# Designing a nanobody against an ABC transporter ATPase

The target, an ABC transporter ATPase or possibly one domain of it: MFTEYKNLPKNARVWIYQANREFTNKEVDFLSTKTQQFINSWTRHGDNLKGSFTIKYNQFLVLAVDESFNNVSGCSIDSSVHFVQQLQNDLNIDLMDKMNVTFKDNDTINLVKLSDFQKYAKENKITKDTIVFNNMVNTKEDFEQNWEVPAKDSWHNRFLV

The starting nanobody, numbered sequentially along the chain: QVQLQESGGGLVQSGGSLRLSCAASRNDFKMLFIGWYRQAPGNQRELVASIDFFDDTKYVDSVKGRFTISRDIAENTVYLQMNSLNPEDTAVYYCKGLFVNRVPMAEYWGKGTQVTVSS

Structure prediction before any mutation:
Amino acid sequence: MFTEYKNLPKNARVWIYQANREFTNKEVDFLSTKTQQFINSWTRHGDNLKGSFTIKYNQFLVLAVDESFNNVSGCSIDSSVHFVQQLQNDLNIDLMDKMNVTFKDNDTINLVKLSDFQKYAKENKITKDTIVFNNMVNTKEDFEQNWEVPAKDSWHNRFLV
Amino acid sequence: QVQLQESGGGLVQSGGSLRLSCAASRNDFKMLFIGWYRQAPGNQRELVASIDFFDDTKYVDSVKGRFTISRDIAENTVYLQMNSLNPEDTAVYYCKGLFVNRVPMAEYWGKGTQVTVSS
Repeated sequence: MFTEYKNLPKNARVWIYQANREFTNKEVDFLSTKTQQFINSWTRHGDNLKGSFTIKYNQFLVLAVDESFNNVSGCSIDSSVHFVQQLQNDLNIDLMDKMNVTFKDNDTINLVKLSDFQKYAKENKITKDTIVFNNMVNTKEDFEQNWEVPAKDSWHNRFLV
Repeated sequence: QVQLQESGGGLVQSGGSLRLSCAASRNDFKMLFIGWYRQAPGNQRELVASIDFFDDTKYVDSVKGRFTISRDIAENTVYLQMNSLNPEDTAVYYCKGLFVNRVPMAEYWGKGTQVTVSS
């Protein structure tokens, strides 16, 4: 059951899927249509989930569920993974490679493999103050406050010098 | 879901050694980072040692030279070799792992194992 993202509670559960490239405007329209259709059919044990999505920087698809309405299950999560896999096939894009790391450089979002991220940190091209995207955030509130943060305030801190 | 299982805790005399193990329940997950934390009564959990995907290790100063973290990728297990133990090392030891899978990445805690060092 689709609702507007802004109407979800602060404790809504979120999942962030980072693309390996920027979406085109046509692809954003496709993603929005397909994701709304998925959410309208998304269930736990035959009961509707109340959810939404948002797209950030034309590169991040965020799914969200109000668990006060109905909780997600392992089967619900598996169906969302299957949906995202289908999006990957439809757009010829990767949304699930967690070895891809994004960071900001002069307001441009860069994407590198984790090994290159660590190399750039050793070369001082990435620092503790470099803005990164913490895709581990799991609530709407945490996403709003702690997603786009300096590297020192994220799991990325491990890989800094 | 990943479950982490610690083992190897126990009672040991000062100057003794223990080897802790942290085994992950799933072998289809990649470990980007795993750390050993300890919590003495009345204190907060503190990081003791960590190892990452590139086998880079880090240690808190109080354990450098005495503790060694290592991993066995085939067994999906991380070890903490603790030598020259002293009573100040007495704590519950927990492993925490950052894992990659087909769902968004997540951190998981183990349930902990008690280490008691007698004088």

Every structure and binding outcome here is a computer prediction, with no laboratory measurement behind it.

## 1. Position 106

Our first template, the best design so far, is the starting nanobody. We swap A to G at position 106 in CDR3, where alanine grazes the target's M136. The prediction is essentially unchanged. Glycine keeps that faint contact, so the methyl group seems dispensable.

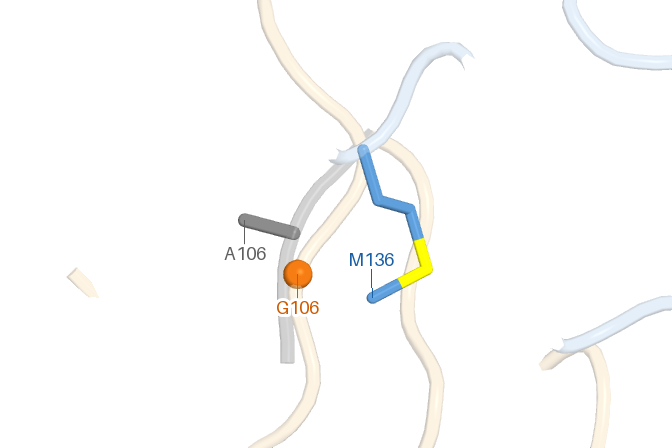
A to G at position 106 beside M136, with the old side chain gray, the new orange and target residues blue. In every panel, a dashed line is a polar contact in that particular model; the description keeps to bonds found in a majority of the models.

## 2. Position 102

Next comes R to F at position 102, where arginine skims the target's V81, Q85 and M96. The predicted effect is neutral. The ring settles against M96, apparently without adding much. We keep the template.

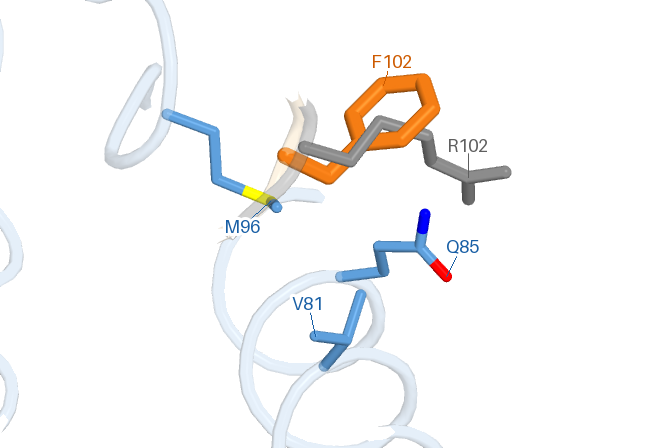
R to F at position 102, with the target's V81, Q85 and M96.

## 3. Position 58

In CDR2, we try K to D at position 58. The lysine lies against the target's R158, positive beside positive. This design comes out behind in the prediction. Opposite charges sound attractive, but the model cannot place the new binder reliably, so contacts offer no explanation. Lysine stays.

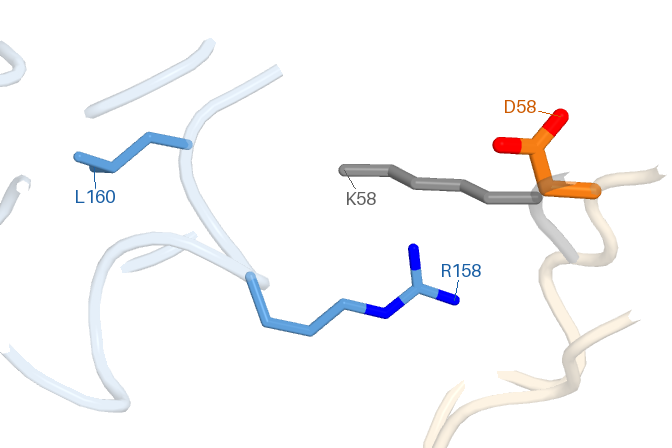
K to D at position 58, with the target's R158 and L160.

## 4. Positions 33 and 54

This trial combines F to W at position 33, in CDR1, with F to L at position 54, in CDR2. F33 rests on the target's R158, and F54 on its L114, S115, Q118 and F159.

The predicted effect is positive, and the pair enters the template. W33 still covers R158, while L54 keeps only S115. The binder's F53 now reaches the target's L114, and its D52 trades a salt bridge with R158 for a hydrogen bond to Q118. A broader ring may suit arginine's flat face, or leucine may give its neighbors room; we cannot separate the two.

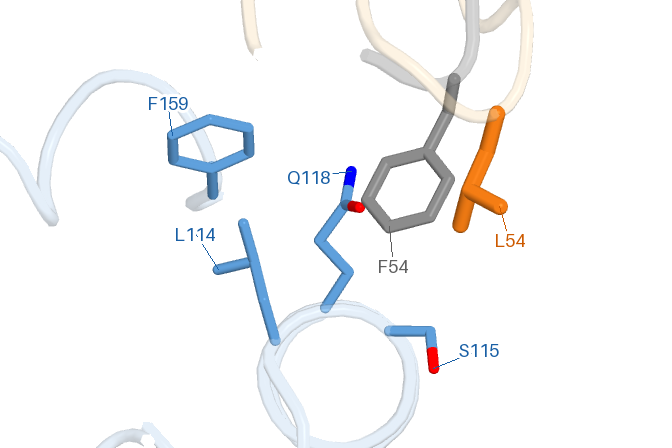
F to L at position 54, with the target's L114, S115, Q118 and F159.

## 5. Position 104

Now take P to Q at position 104, where the CDR3 proline leans on the target's W15. The design comes out far ahead in the prediction and becomes our template. Glutamine only brushes the target's K98, while the binder's D56 gains a hydrogen bond to Q118. These contacts hardly explain so large a gain; perhaps removing the rigid proline lets the loop settle better.

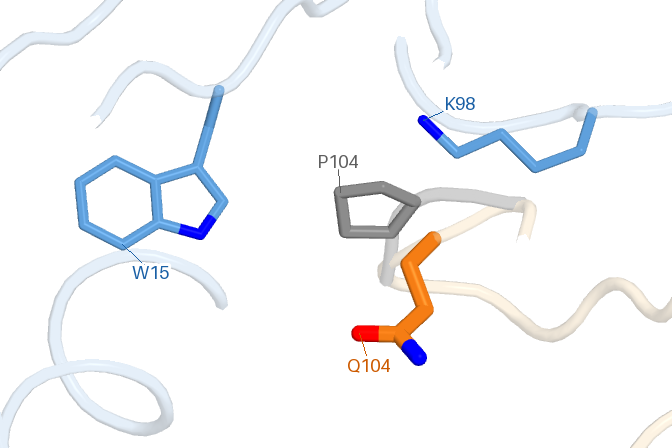
P to Q at position 104, with the target's W15 and K98.

## 6. Position 106

On this template we repeat A to G at position 106, still at the fringe of the target's M136. Again the prediction holds level. Glycine stays in light contact, suggesting that this side chain contributes little. We retain alanine.

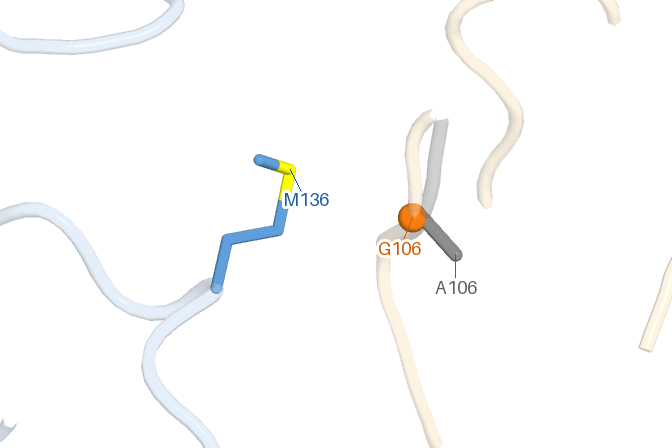
A to G at position 106, with the target's M136.

## 7. Positions 33 and 58

We pair W to D at position 33 with K to G at position 58. W33 lies on the target's R158, and K58 hydrogen-bonds to the backbone of its L160.

The predicted effect is strongly negative, so both swaps are dropped. D33 forms a salt bridge with R158 and touches F159, but G58 has no lasting contact. Losing the ring, the lysine or both probably outweighs the new charge pair.

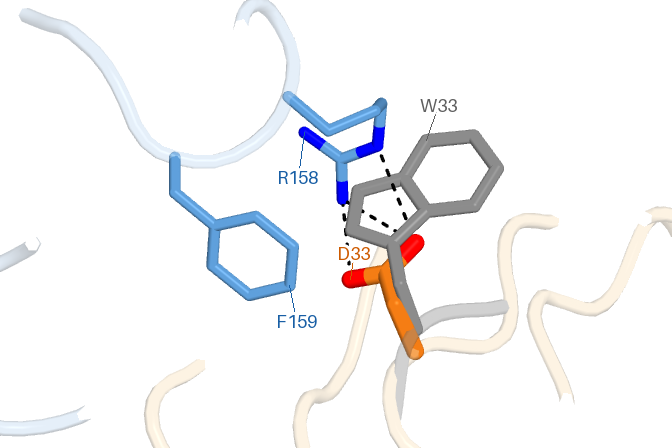
W to D at position 33, with the target's R158 and F159.

## 8. Position 52

Consider D to L at position 52, where aspartate hydrogen-bonds to the target's Q118. The prediction shows no real difference, and the template stands. Leucine nestles against Q118 and F159, so nonpolar contact may make up for the missing bond.

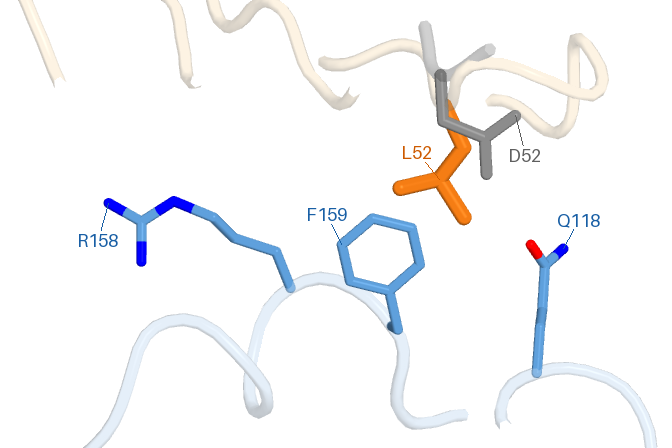
D to L at position 52, with the target's Q118, R158 and F159.

## 9. Positions 52 and 103

Here we make D to W at position 52 and V to I at position 103. D52 bonds to the target's Q118, while V103 lightly meets its I77, V81 and K98.

The pair comes out far behind in the prediction and is set aside. W52 contacts L114, Q118 and F159 and still bonds to Q118, while I103 presses on V81. However, the binder's F53 loses the target's F159. Tryptophan may crowd its neighbor, though neither swap is tested alone.

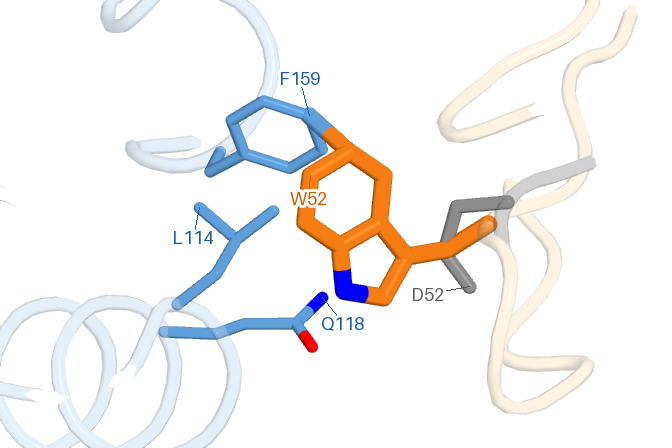
D to W at position 52, with the target's L114, Q118 and F159.

## 10. Positions 32 and 100

The swaps are L to S at position 32 and V to I at position 100. L32, in CDR1, sits against the target's M99 and L114; V100, in CDR3, against its K98.

Together their predicted effect is negative, and we keep neither. I100 extends to the target's M99 and W155, but S32 merely grazes F159, and the binder's F53 loses M99. A small polar serine probably covers this greasy patch poorly.

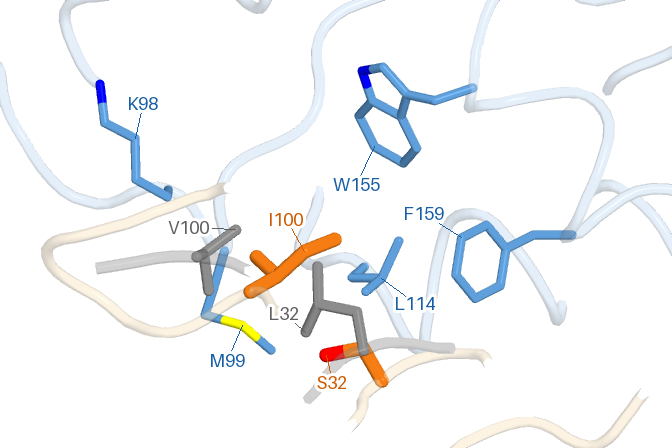
L to S at position 32 and V to I at position 100, with the target's K98, M99, L114, W155 and F159.

## 11. Position 53

We turn to F to W at position 53 in CDR2, whose ring touches the target's M99, L114, S115 and F159. Tryptophan comes out ahead in the prediction and joins the template.

It keeps M99, L114 and S115 and adds a hydrogen bond to Q118, as the binder's D56 loses its own. F159 now meets the binder's W33. The likely advantage is that indole offers both a nonpolar face and a hydrogen-bond donor.

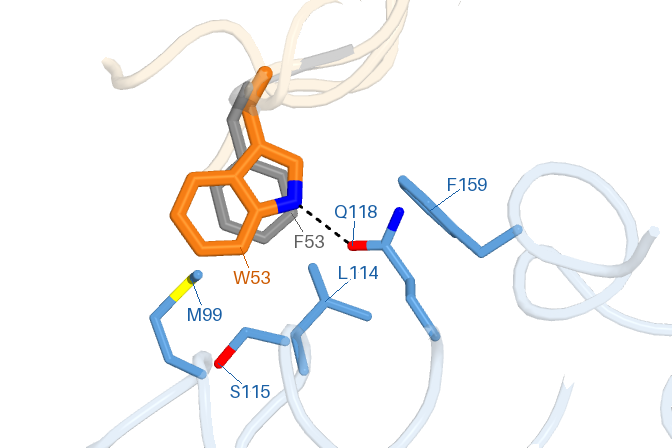
F to W at position 53, with the target's M99, L114, S115, Q118 and F159.

## 12. Position 103

Next is V to T at position 103, where valine brushes the target's V81 and K98. The predicted effect is negligible. Threonine, similar in shape, rests on V81, so this spot seems to tolerate a hydroxyl. Valine remains.

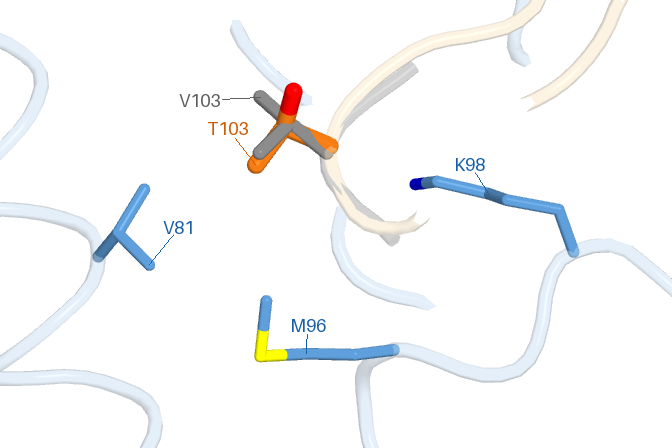
V to T at position 103, with the target's V81, M96 and K98.

## 13. Position 32

Now we try L to S at position 32 alone, replacing the leucine that lies on the target's M99 and L114. In the prediction it falls far behind, and we keep leucine.

Serine only skims F159, and the binder's W53 also loses M99 and L114. A new salt bridge from the binder's R102 to the target's D94 does not rescue it. Leucine appears both to cover the patch and to support the neighboring ring.

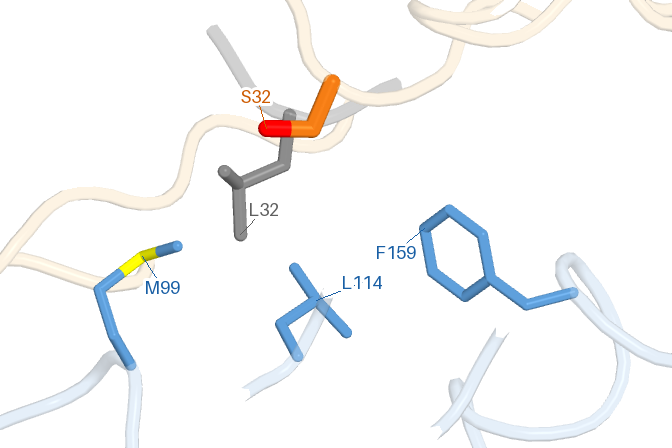
L to S at position 32, with the target's M99, L114 and F159.

## 14. Positions 52 and 102

We combine D to N at position 52 with R to L at position 102. D52 bonds to the target's Q118 and touches F159; R102 grazes its Q85, M96 and K98.

The predicted effect is negative, leaving the template unchanged. N52 keeps the bond and L102 stays peripheral, but the binder's W53 loses its bond to Q118, and its L32 loses L114. That disturbance may be the cost, though we cannot assign it to either swap.

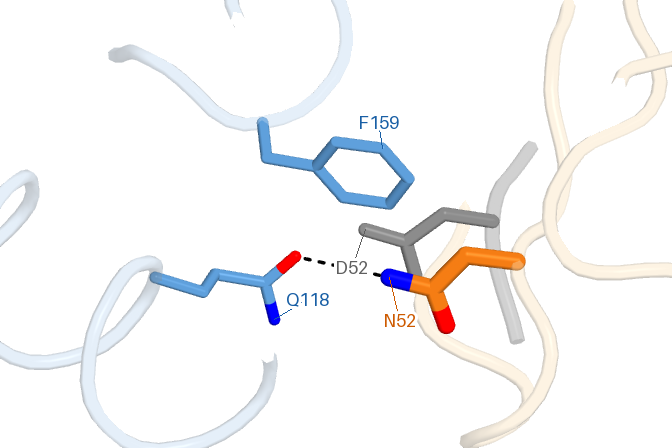
D to N at position 52, with the target's Q118 and F159.

## 15. Position 98

We swap L to Y at position 98 in CDR3, where leucine nestles among the target's M136, W155 and F159. The design comes out behind in the prediction and is discarded. Tyrosine keeps M136 and W155 but exchanges F159 for R158, and the binder's E107 loses its salt bridge to R158. The larger, more polar side chain probably fits less well.

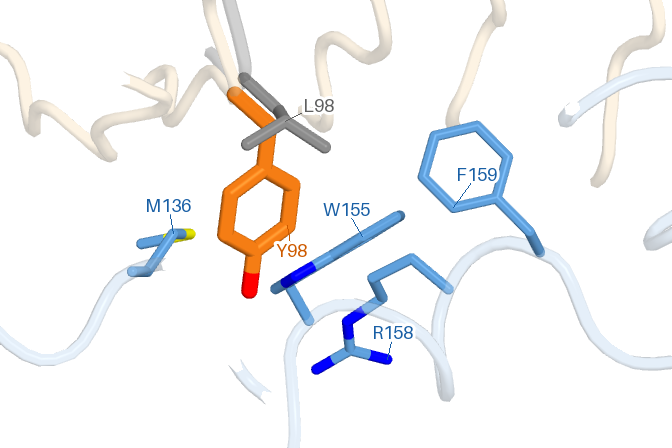
L to Y at position 98, with the target's M136, W155, R158 and F159.

## What this target wants

The best design comes from trial 11 and carries W33, W53, L54 and Q104. It comes out far ahead of the start in the prediction, with a confidently modelled interface.

Its sequence: QVQLQESGGGLVQSGGSLRLSCAASRNDFKMLWIGWYRQAPGNQRELVASIDWLDDTKYVDSVKGRFTISRDIAENTVYLQMNSLNPEDTAVYYCKGLFVNRVQMAEYWGKGTQVTVSS

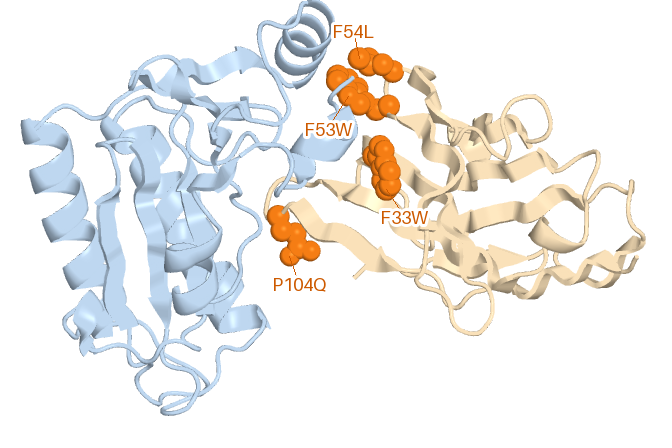
The final complex, with the target pale blue, the binder pale orange and side chains that differ from the start as orange spheres.

The predictions favor nonpolar cover for the target's M99 and L114, from leucine at binder position 32 and tryptophan at 53, which also bonds to Q118. They favor leucine at 98 against the target's M136, W155 and F159, and glutamine over proline at 104. Tryptophan at 33, over R158 and F159, and leucine at 54 are supported as a pair.

Around these, the binder's K58 bonds to the target's L160 backbone, while its D56 and E107 form salt bridges with K122 and R158. Binder positions 102, 103 and 106 tolerate some change, and 52 accepts aspartate or leucine.

The predictions argue against serine at 32, aspartate at 58 and tyrosine at 98. Less certainly, because these came in pairs, they discourage aspartate at 33, glycine at 58, and tryptophan or asparagine at 52. Above all, they favor preserving the nonpolar contacts over chasing new charge pairs with the target's R158.